A nanobody against a fibronectin type-III domain from cartilaginous fish

A tryptophan, set in a beta strand, is the landmark of this site on a fibronectin type-III domain-containing protein from Chondrichthyes. Nearby run a largely hydrophobic strand and loops bearing leucines and a lysine. Every structure and binding effect described here is a computational prediction, not a laboratory measurement.

Target sequence: HCYLTRLLFLHPEPPDTPTNVQLSVTSSTSLTVTFEEPLCVNSAIVTRYKVEWSCHKDFTPLCGVIIMHNLSTLNCPITGLLTGKEYYIRVSAANMKGWGAPQASTPPFAAPSSE

Starting nanobody: QVQLQESGGGLVAAGGSLRLSCAASGNISNIGVMGWYRQAPGKERELVASIRRDGGAYYADSVKGRFTISRDNAKNTVYLAMASLKPEDTAVYYCAANDYDPDIEYHFYGDGFNYWGQGTQVTVSS

A model of the two together, with the target as the first chain:
């Protein structure tokens, strides 16, 4: 995949999906998603990540979106959530050409819970 | 660490107006997005309106044109002016807020705010 993208160096495209997208419960009202860079950035530097969450598996409607401009830590807490309510999370990367496809987390959903 | 205190709720006749206020206090240097949610009996809470520090506002379709959100950044206070009230607007109204972070854009349509108030009851009689 990356070799084919490098052959198209003069025509950048949005990045591939982020990798290793992991979802964890971090408190009775919070979840945290961690992720890694896409395998292929498609000839342009990744500049942002978008974390979306929803109570619905088709992400319609969304509950919220966090857009991260600081890429030094690929760790995104999602706070202010209802204890016991299930949330689906996905992450996308963007470069100068726009947003790439989202990657759903593993596990695909979680509910904040008391420790 | 941050406390939100709502005021201005009450009973009002249909077609009437109310103005809600919410002041943030505590150990926070800057408040980012502020908003108002409501929860009617037996319903999930829903975002009514939110406002960024720069004044950019979002409104739910059900209140657009009738409600106006505003803020006073010096007082860390958000307001909701409610006009042309209907019985369907009856709910507990909650203030919500996030910390400001210049590297993060927050867009809330449902759950996800960091800080929440205790709520203030708005009742619209027919």
């Amino acid at each position: 995949h990356c070799y084919l993208t490098r052959l198209l160096f003069l025509h950048p495209e949005p990045p591939d999906t982020p990798t290793n997208v992991q979802l964890s419960v971090t408190s009775s009202t919070s979840l945290t998603v961690t992720f890694e860079e896409p395998l292929c950035v498609n000839s342009a530097i990744v500049t942002r990540y978008k974390v979306e969450w929803s109570c619905h598996k088709d992400f319609t409607p969304l509950c919220g979106v966090i857009i991260m401009h600081n890429l030094s830590t690929l760790n995104c807490p999602i706070t202010g959530l209802l204890t016991g309510k299930e949330y689906y999370i996905r992450v996308s990367a963007a470069n100068m050409k726009g947003w790439g496809a989202p990657q759903a987390s593993t596990p695909p959903f979680a509910a904040p819970s008391s420790e | 660490q941050v406390q939100l205190q709502e005021s201005g709720g009450g009973l009002v006749a249909a077609g009437g107006s109310l103005r809600l206020s919410c002041a943030a206090s505590g150990n926070i240097s800057n408040i980012g997005v502020m908003g108002w949610y409501r929860q009617a009996p037996g319903k999930e809470r829903e975002l009514v309106a939110s406002i960024r520090r720069d004044g950019g506002a979002y409104y739910a379709d059900s209140v657009k044109g009738r409600f106006t959100i505003s803020r006073d950044n010096a007082k860390n206070t958000v307001y909701l002016a409610m006009a042309s009230l209907k019985p369907e607007d009856t709910a507990v109204y909650y203030c919500a807020a996030n910390d400001y972070d210049p590297d993060i854009e927050y867009h809330f349509y449902g759950d996800g705010f960091n800080y929440w108030g205790q709520g203030t009851q708005v009742t619209v009689s027919s």

Numbering is sequential along each chain, not by an antibody scheme. The nanobody's CDR3 loop lies along the target from Cys63 to His69, pairing backbone to backbone, then reaches Trp53, Gly80, Lys85 and Tyr87. Below, residues 103 to 114 belong to CDR3, and residues with lower numbers belong to the target unless stated otherwise. Each mutant is made from, and compared with, the parent sequence, meaning the best design so far.

1. What happens when Asp111Ile puts a branched hydrocarbon in place of an acid? Prediction: Computed binding goes down sharply, and no reliable complex emerges. Asp111 forms a salt bridge with Lys85, hydrogen-bonds to Tyr87 and rests against Leu81, Leu82 and Tyr87, while its backbone bonds to Trp53. Isoleucine might seem to suit the leucines, but it cannot replace the carboxylate's polar interactions, which probably explains the loss.

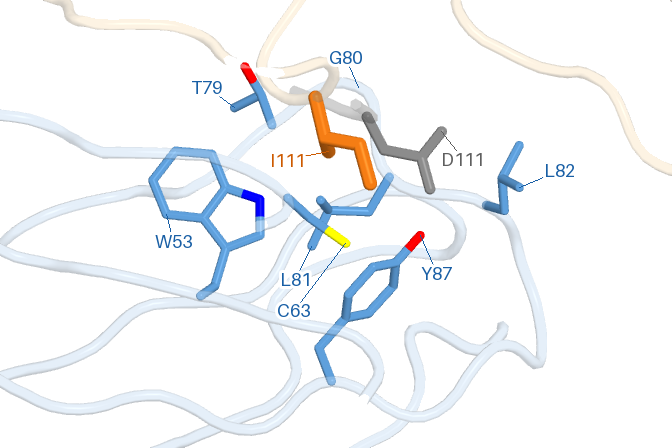
Asp111Ile near target Trp53, Leu81, Leu82 and Tyr87, with the old side chain gray, the new one orange and target residues blue. Each close-up shows one of several predicted models, with close polar atoms joined by dashes; the text follows the consensus of the predictions, so the two can differ.

2. How does the nanobody respond to Phe108Ile + Tyr109Phe? Prediction: Predicted affinity increases greatly, and this mutant becomes the parent sequence. Ile108 sits against Trp53 as phenylalanine did, and Phe109 keeps the packing on Leu62 and Cys63 and the backbone bond to Cys63. Elsewhere, Ile104 gains contact with Ile66, while Glu105 stops packing on His69 and Asp111 on Leu81. Shedding a hydroxyl may suit this nonpolar patch, but the contacts hardly explain so large a gain, and neither mutation can be credited alone.

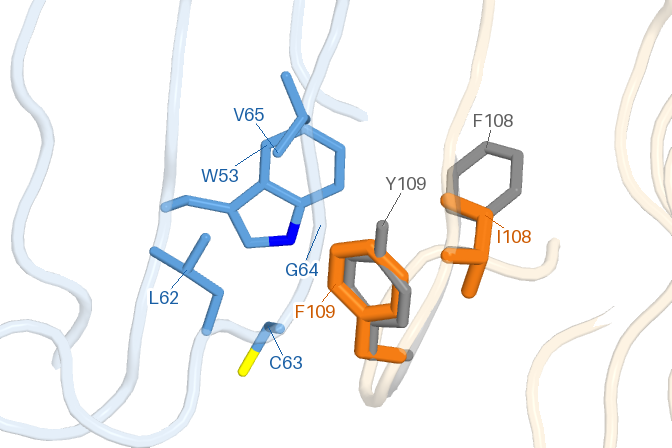
Phe108Ile and Tyr109Phe with target Trp53, Leu62, Cys63 and Val65.

3. What is the effect of giving both glycines side chains, with Gly110Val + Gly112Asp? Prediction: The calculation strongly disfavors the pair and finds no dependable pose. In the parent, Gly110 bonds backbone to backbone with Cys63, and Gly112 does the same with Gly80. Glycine permits close approach and unusual backbone angles, so a side chain at either position could crowd the target or distort the loop.

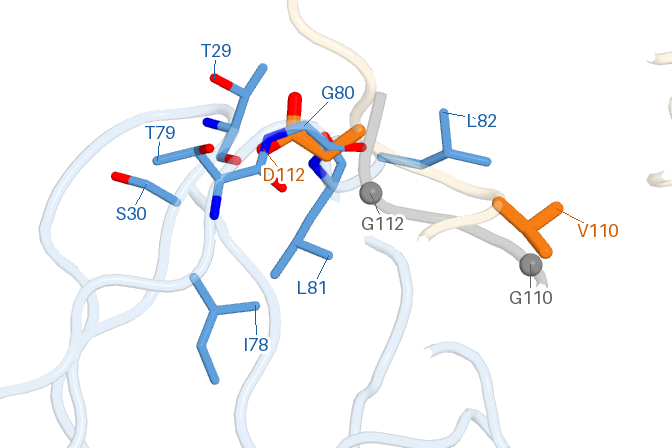
Gly110Val and Gly112Asp laid onto the parent's pose, near target Thr79, Gly80, Leu81 and Leu82.

4. What does Asp111Ala + Gly112Leu do? Prediction: Predicted binding is greatly reduced, with no convincing placement on the target. Alanine cannot pair with Lys85 or hydrogen-bond to Tyr87 as the aspartate does, and leucine adds bulk where glycine meets the backbone of Gly80. Either change could be enough.

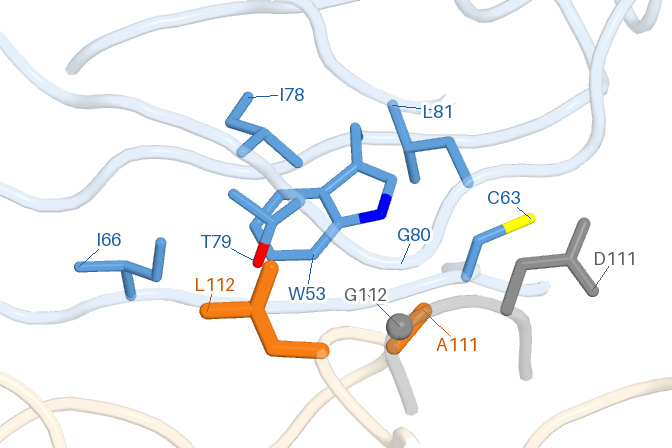
Asp111Ala and Gly112Leu with target Trp53, Cys63, Gly80 and Leu81.

5. How does Glu105Tyr fare, partway along the paired strand? Prediction: Predicted affinity decreases steeply, and the pose becomes uncertain. Glu105 pairs with the backbone of Ile67, lies against that residue and hydrogen-bonds to His69. A rigid ring may be unable to mimic a flexible acid here, though without a trustworthy structure the cause remains a guess.

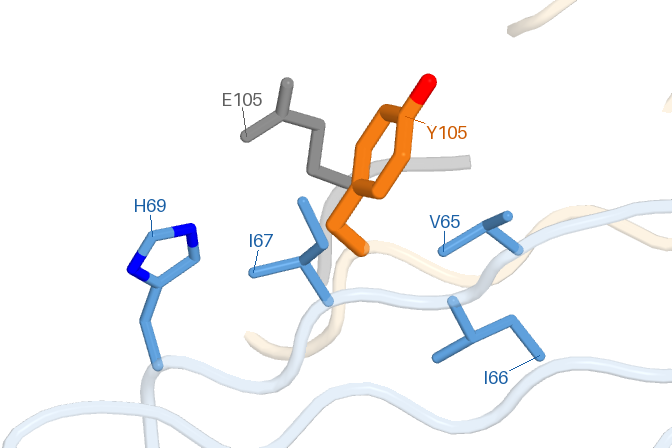
Glu105Tyr laid onto the parent's pose, beside target Ile67 and His69.

6. What follows from Asp111Leu + Asn114Ser? Prediction: Computed binding goes down by a wide margin. Leu111 keeps the backbone bond to Trp53 and the packing on Leu82 and Tyr87, but loses the Lys85 salt bridge and the Tyr87 hydrogen bond. Ser114 bonds to Thr79 as asparagine did. Glu105 regains packing on His69, while Ile104 leaves Ile66 and Gly112 loses its bond to Gly80. The missing carboxylate is the likeliest cause, since leucine resembles aspartate in shape but has no charge.

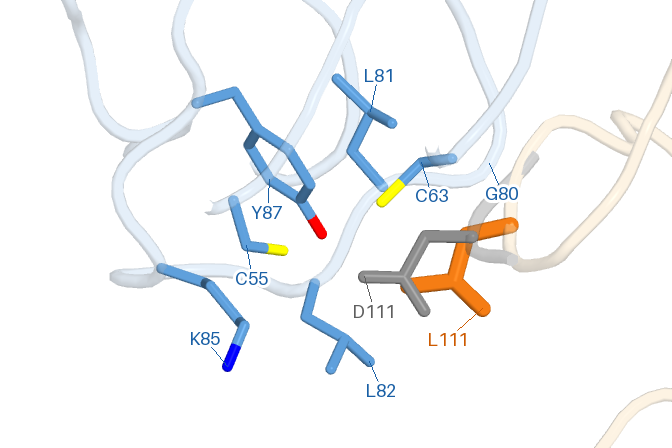
Asp111Leu among target Leu81, Leu82, Lys85 and Tyr87.

7. What does Asp103Trp do at the end of the paired stretch? Prediction: Predicted binding is essentially unchanged, and the parent sequence stays. Both residues bond to the backbone of His69 and lie against Asn70. Tryptophan gives up aspartate's hydrogen bond to Asn70 and adds packing on His69, changes that may roughly cancel.

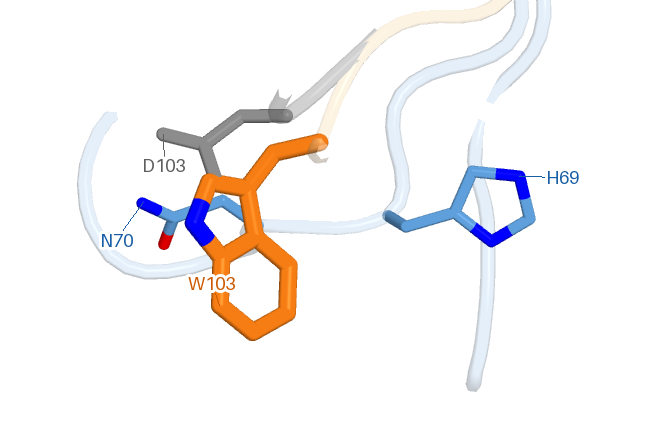
Asp103Trp beside target His69 and Asn70.

8. What comes of two polar replacements, Phe109Asn + Gly110Glu? Prediction: This mutant is heavily disfavored by the calculation, which cannot settle on a credible complex. Both parent residues bond to the backbone of Cys63, and the Phe109 ring covers Leu62 and Cys63. Asparagine offers little nonpolar surface, and glutamate brings bulk and charge to a position that had no side chain, so both are plausible culprits.

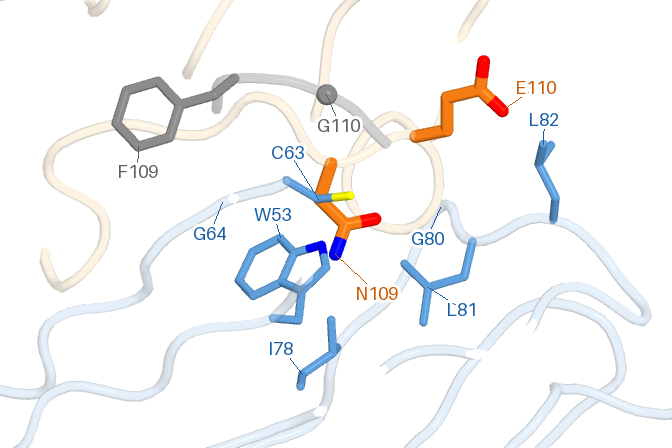
Phe109Asn and Gly110Glu laid onto the parent's pose, near target Trp53, Cys63, Gly64 and Leu82.

9. How does changing both ends of the contact segment, Asp103Phe + Asn114Pro, play out? Prediction: Computed binding goes up, and both mutations enter the parent sequence. Phe103 keeps the His69 backbone bond and the packing on Asn70, but not the hydrogen bond to Asn70. Pro114 exchanges a hydrogen bond with Thr79 for packing on Gly80, and Ile104 slips away from Ile66. Proline may stiffen the loop usefully, though the gain cannot be assigned to one mutation.

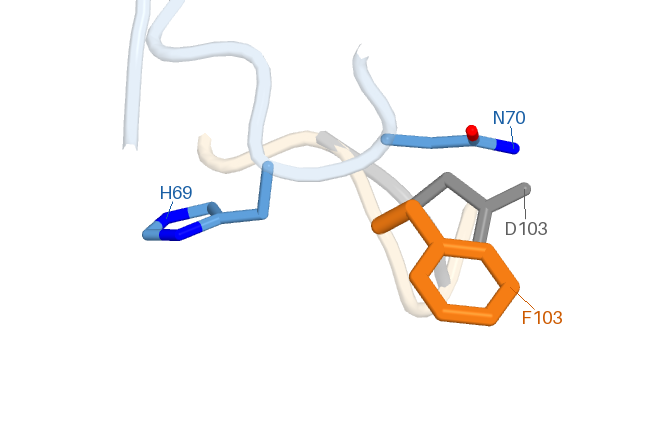
Asp103Phe next to target His69 and Asn70.

10. What is the result of His107Ile + Asp111Gln? Prediction: Predicted affinity decreases markedly. Ile107 preserves the backbone bond to Val65. Gln111 still bonds through its backbone to Trp53 and packs on Leu82 and Tyr87, adding Leu81, but it makes neither the Lys85 salt bridge nor the Tyr87 hydrogen bond. This suggests that a neutral amide is no substitute for the acid, although losing His107 may also contribute.

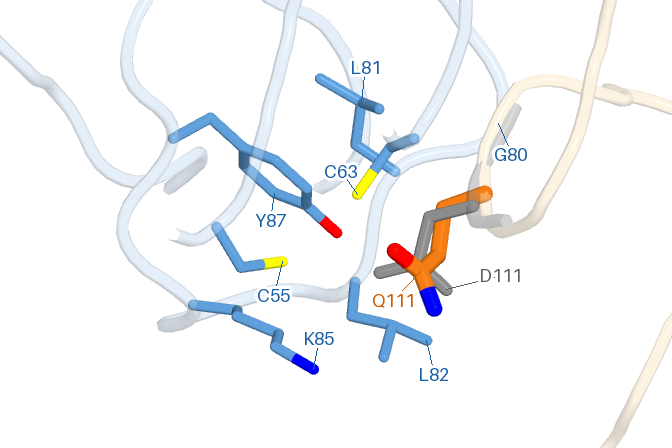
Asp111Gln with target Leu81, Leu82, Lys85 and Tyr87.

11. What happens when Phe103Ala + Phe109Leu replaces two rings with smaller side chains? Prediction: Predicted binding is much reduced. Ala103 retains phenylalanine's contacts with His69 and Asn70. Leu109 keeps the Cys63 backbone bond but loses the ring's packing on Leu62, Cys63 and, in this parent, Gly64. Ile108 also comes off Trp53. The lost contacts point to position 109, where leucine seems to cover the patch less well.

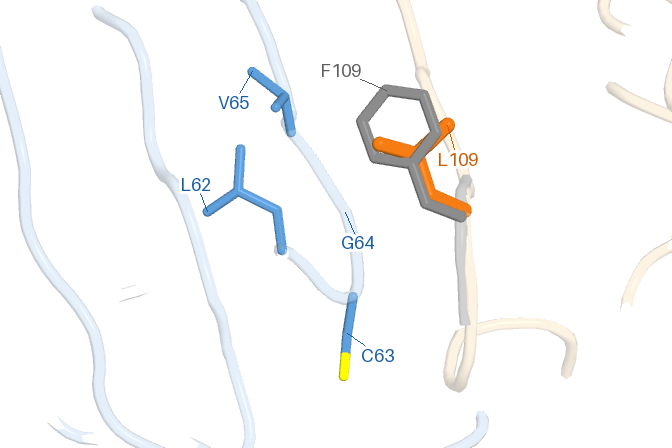
Phe109Leu with target Leu62, Cys63, Gly64 and Val65.

12. Where does Phe103Asp + Ile108Tyr leave the design? Prediction: Computed binding stays about level, and the mutations are not carried forward. The restored Asp103 meets His69 and Asn70 as phenylalanine did, Tyr108 takes over the contact with Trp53, and Asp111 loses its packing on Leu82. Both mutated positions appear tolerant, unless their effects offset each other.

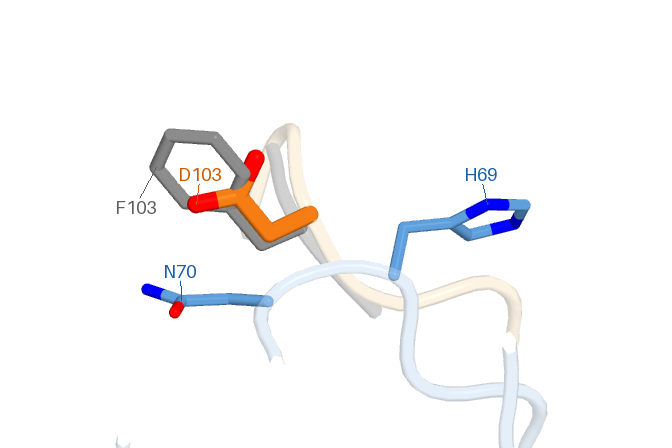
Phe103Asp alongside target His69 and Asn70.

13. How does the calculation judge His107Phe + Phe109Leu? Prediction: Computed binding goes down. Phe107 keeps the backbone bond to Val65 and adds packing on Val65 and Ile67, while Glu105 shifts its packing from Ile67 to His69. Leu109 holds on to Leu62 and the Cys63 backbone bond but no longer packs on Cys63 or Gly64. The drop is milder than in mutant 11, so the new ring may partly compensate, but it is not tested alone.

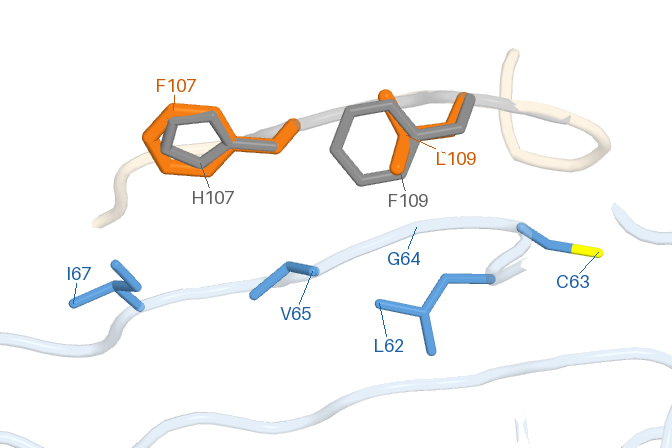
His107Phe and Phe109Leu with target Leu62, Cys63, Val65 and Ile67.

14. What does Phe113Leu do at the rim of the interface? Prediction: Predicted binding is improved, and Leu113 joins the parent sequence. Either side chain only grazes Thr79 and Gly80. The new contact comes from the nanobody's framework, where Arg45 now hydrogen-bonds to the backbone of Gly80. The benefit may therefore be indirect, with the smaller residue letting the arginine approach.

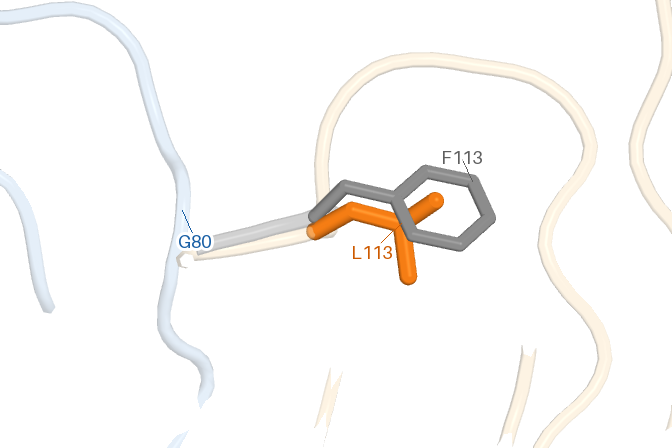
Phe113Leu near target Gly80.

15. What is the outcome of Ile104Leu + Gly112Arg? Prediction: The pair is strongly disfavored by the calculation, and no well-defined complex results. Ile104 only brushes Ile66 and Ile67, and leucine is a conservative replacement. Suspicion falls more on arginine, which places a long, charged side chain where Gly112 bonds to the backbone of Gly80.

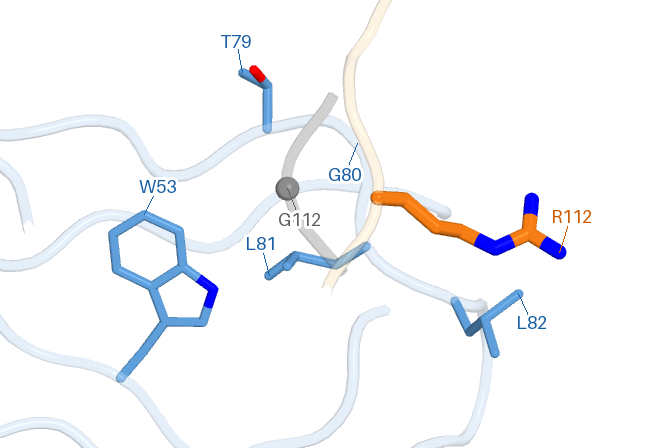
Gly112Arg laid onto the parent's pose, near target Trp53, Thr79, Gly80 and Leu82.

16. How does the design take Ile104Val + His107Gln? Prediction: Predicted affinity decreases substantially. Val104 remains at the fringe of Ile66 and Ile67, and Gln107 keeps the backbone bond to Val65. Farther away, the nanobody's Arg45 loses its bond to Gly80, and Pro114 loses the packing it has on Thr79 in this parent. The loop may have shifted, but the local contacts do not explain the drop.

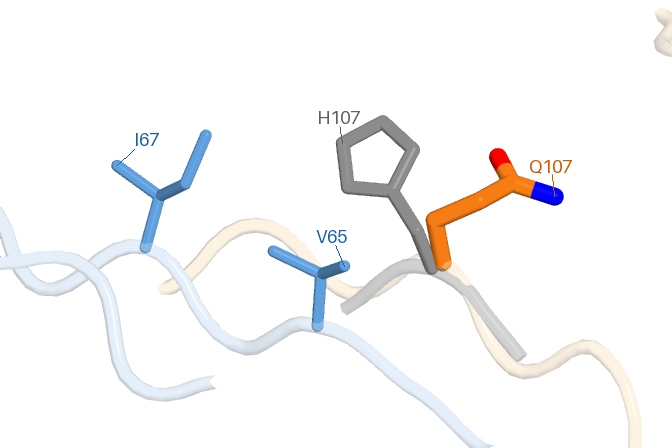
His107Gln beside target Val65 and Ile67.

17. What does Ile104Asp + Gly110Ser bring? Prediction: Computed binding goes far down, leaving no pose that can be trusted. Aspartate puts a charge near Ile66 and Ile67, where isoleucine made only glancing contact, and serine adds a side chain where Gly110 bonds to Cys63. Even a small group may be too much at 110, though the two effects cannot be separated.

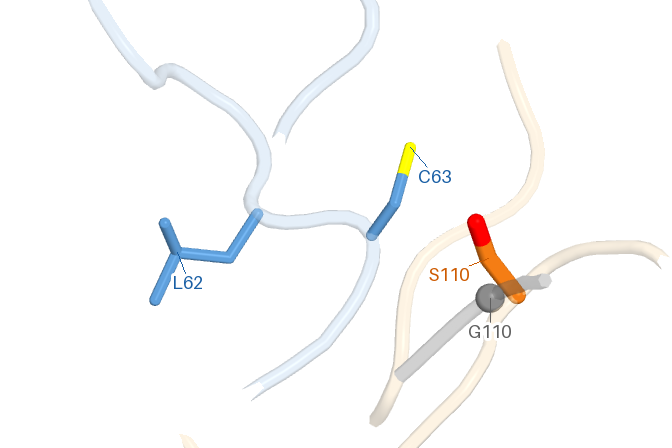
Gly110Ser laid onto the parent's pose, with target Leu62 and Cys63.

The best design overall is mutant 14, which carries Asp103Phe + Phe108Ile + Tyr109Phe + Phe113Leu + Asn114Pro. Its predicted binding is greatly improved over the start, and its interface is modelled with confidence.

Final nanobody: QVQLQESGGGLVAAGGSLRLSCAASGNISNIGVMGWYRQAPGKERELVASIRRDGGAYYADSVKGRFTISRDNAKNTVYLAMASLKPEDTAVYYCAANDYDPFIEYHIFGDGLPYWGQGTQVTVSS

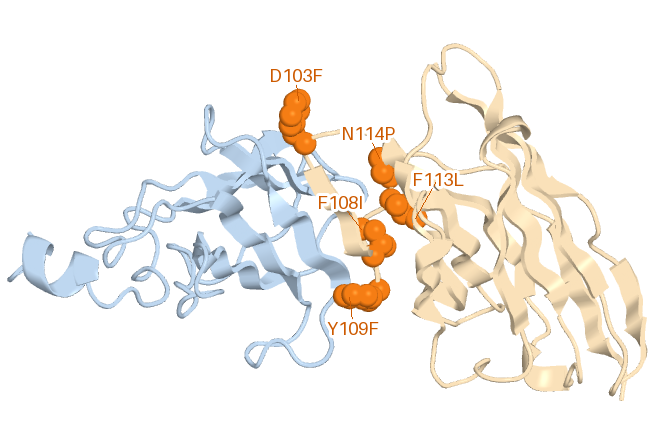
The whole final complex, with the target pale blue, the nanobody pale orange and the side chains that differ from the start as orange spheres.

What does this target want from a binder? The predictions favor a CDR3 that pairs like a beta strand, with positions 103, 105, 107, 109 and 110 bonding to the backbones of target His69, Ile67, Val65 and Cys63. They favor aspartate at 111, facing Lys85 and Tyr87, and glycines at 110 and 112. Every mutant that alters one of these three fares far worse, though the glycines are never changed alone.

The nonpolar surface appears best served by phenylalanine at 109 over Leu62 and Cys63, isoleucine or an aromatic at 108 against Trp53, and the untested Tyr106 on Ile66. Position 103 accepts acidic or aromatic side chains. At the rim, the calculation favors leucine at 113 and, as part of a pair, proline at 114, with the nanobody's Arg45 reaching Gly80.

The predictions advise against neutral residues at 111, side chains on either glycine, tyrosine in place of Glu105, and leucine or asparagine at 109. Ile104 and His107 are also safest kept, since no mutant that changes them is favored, although each of those carries a second mutation.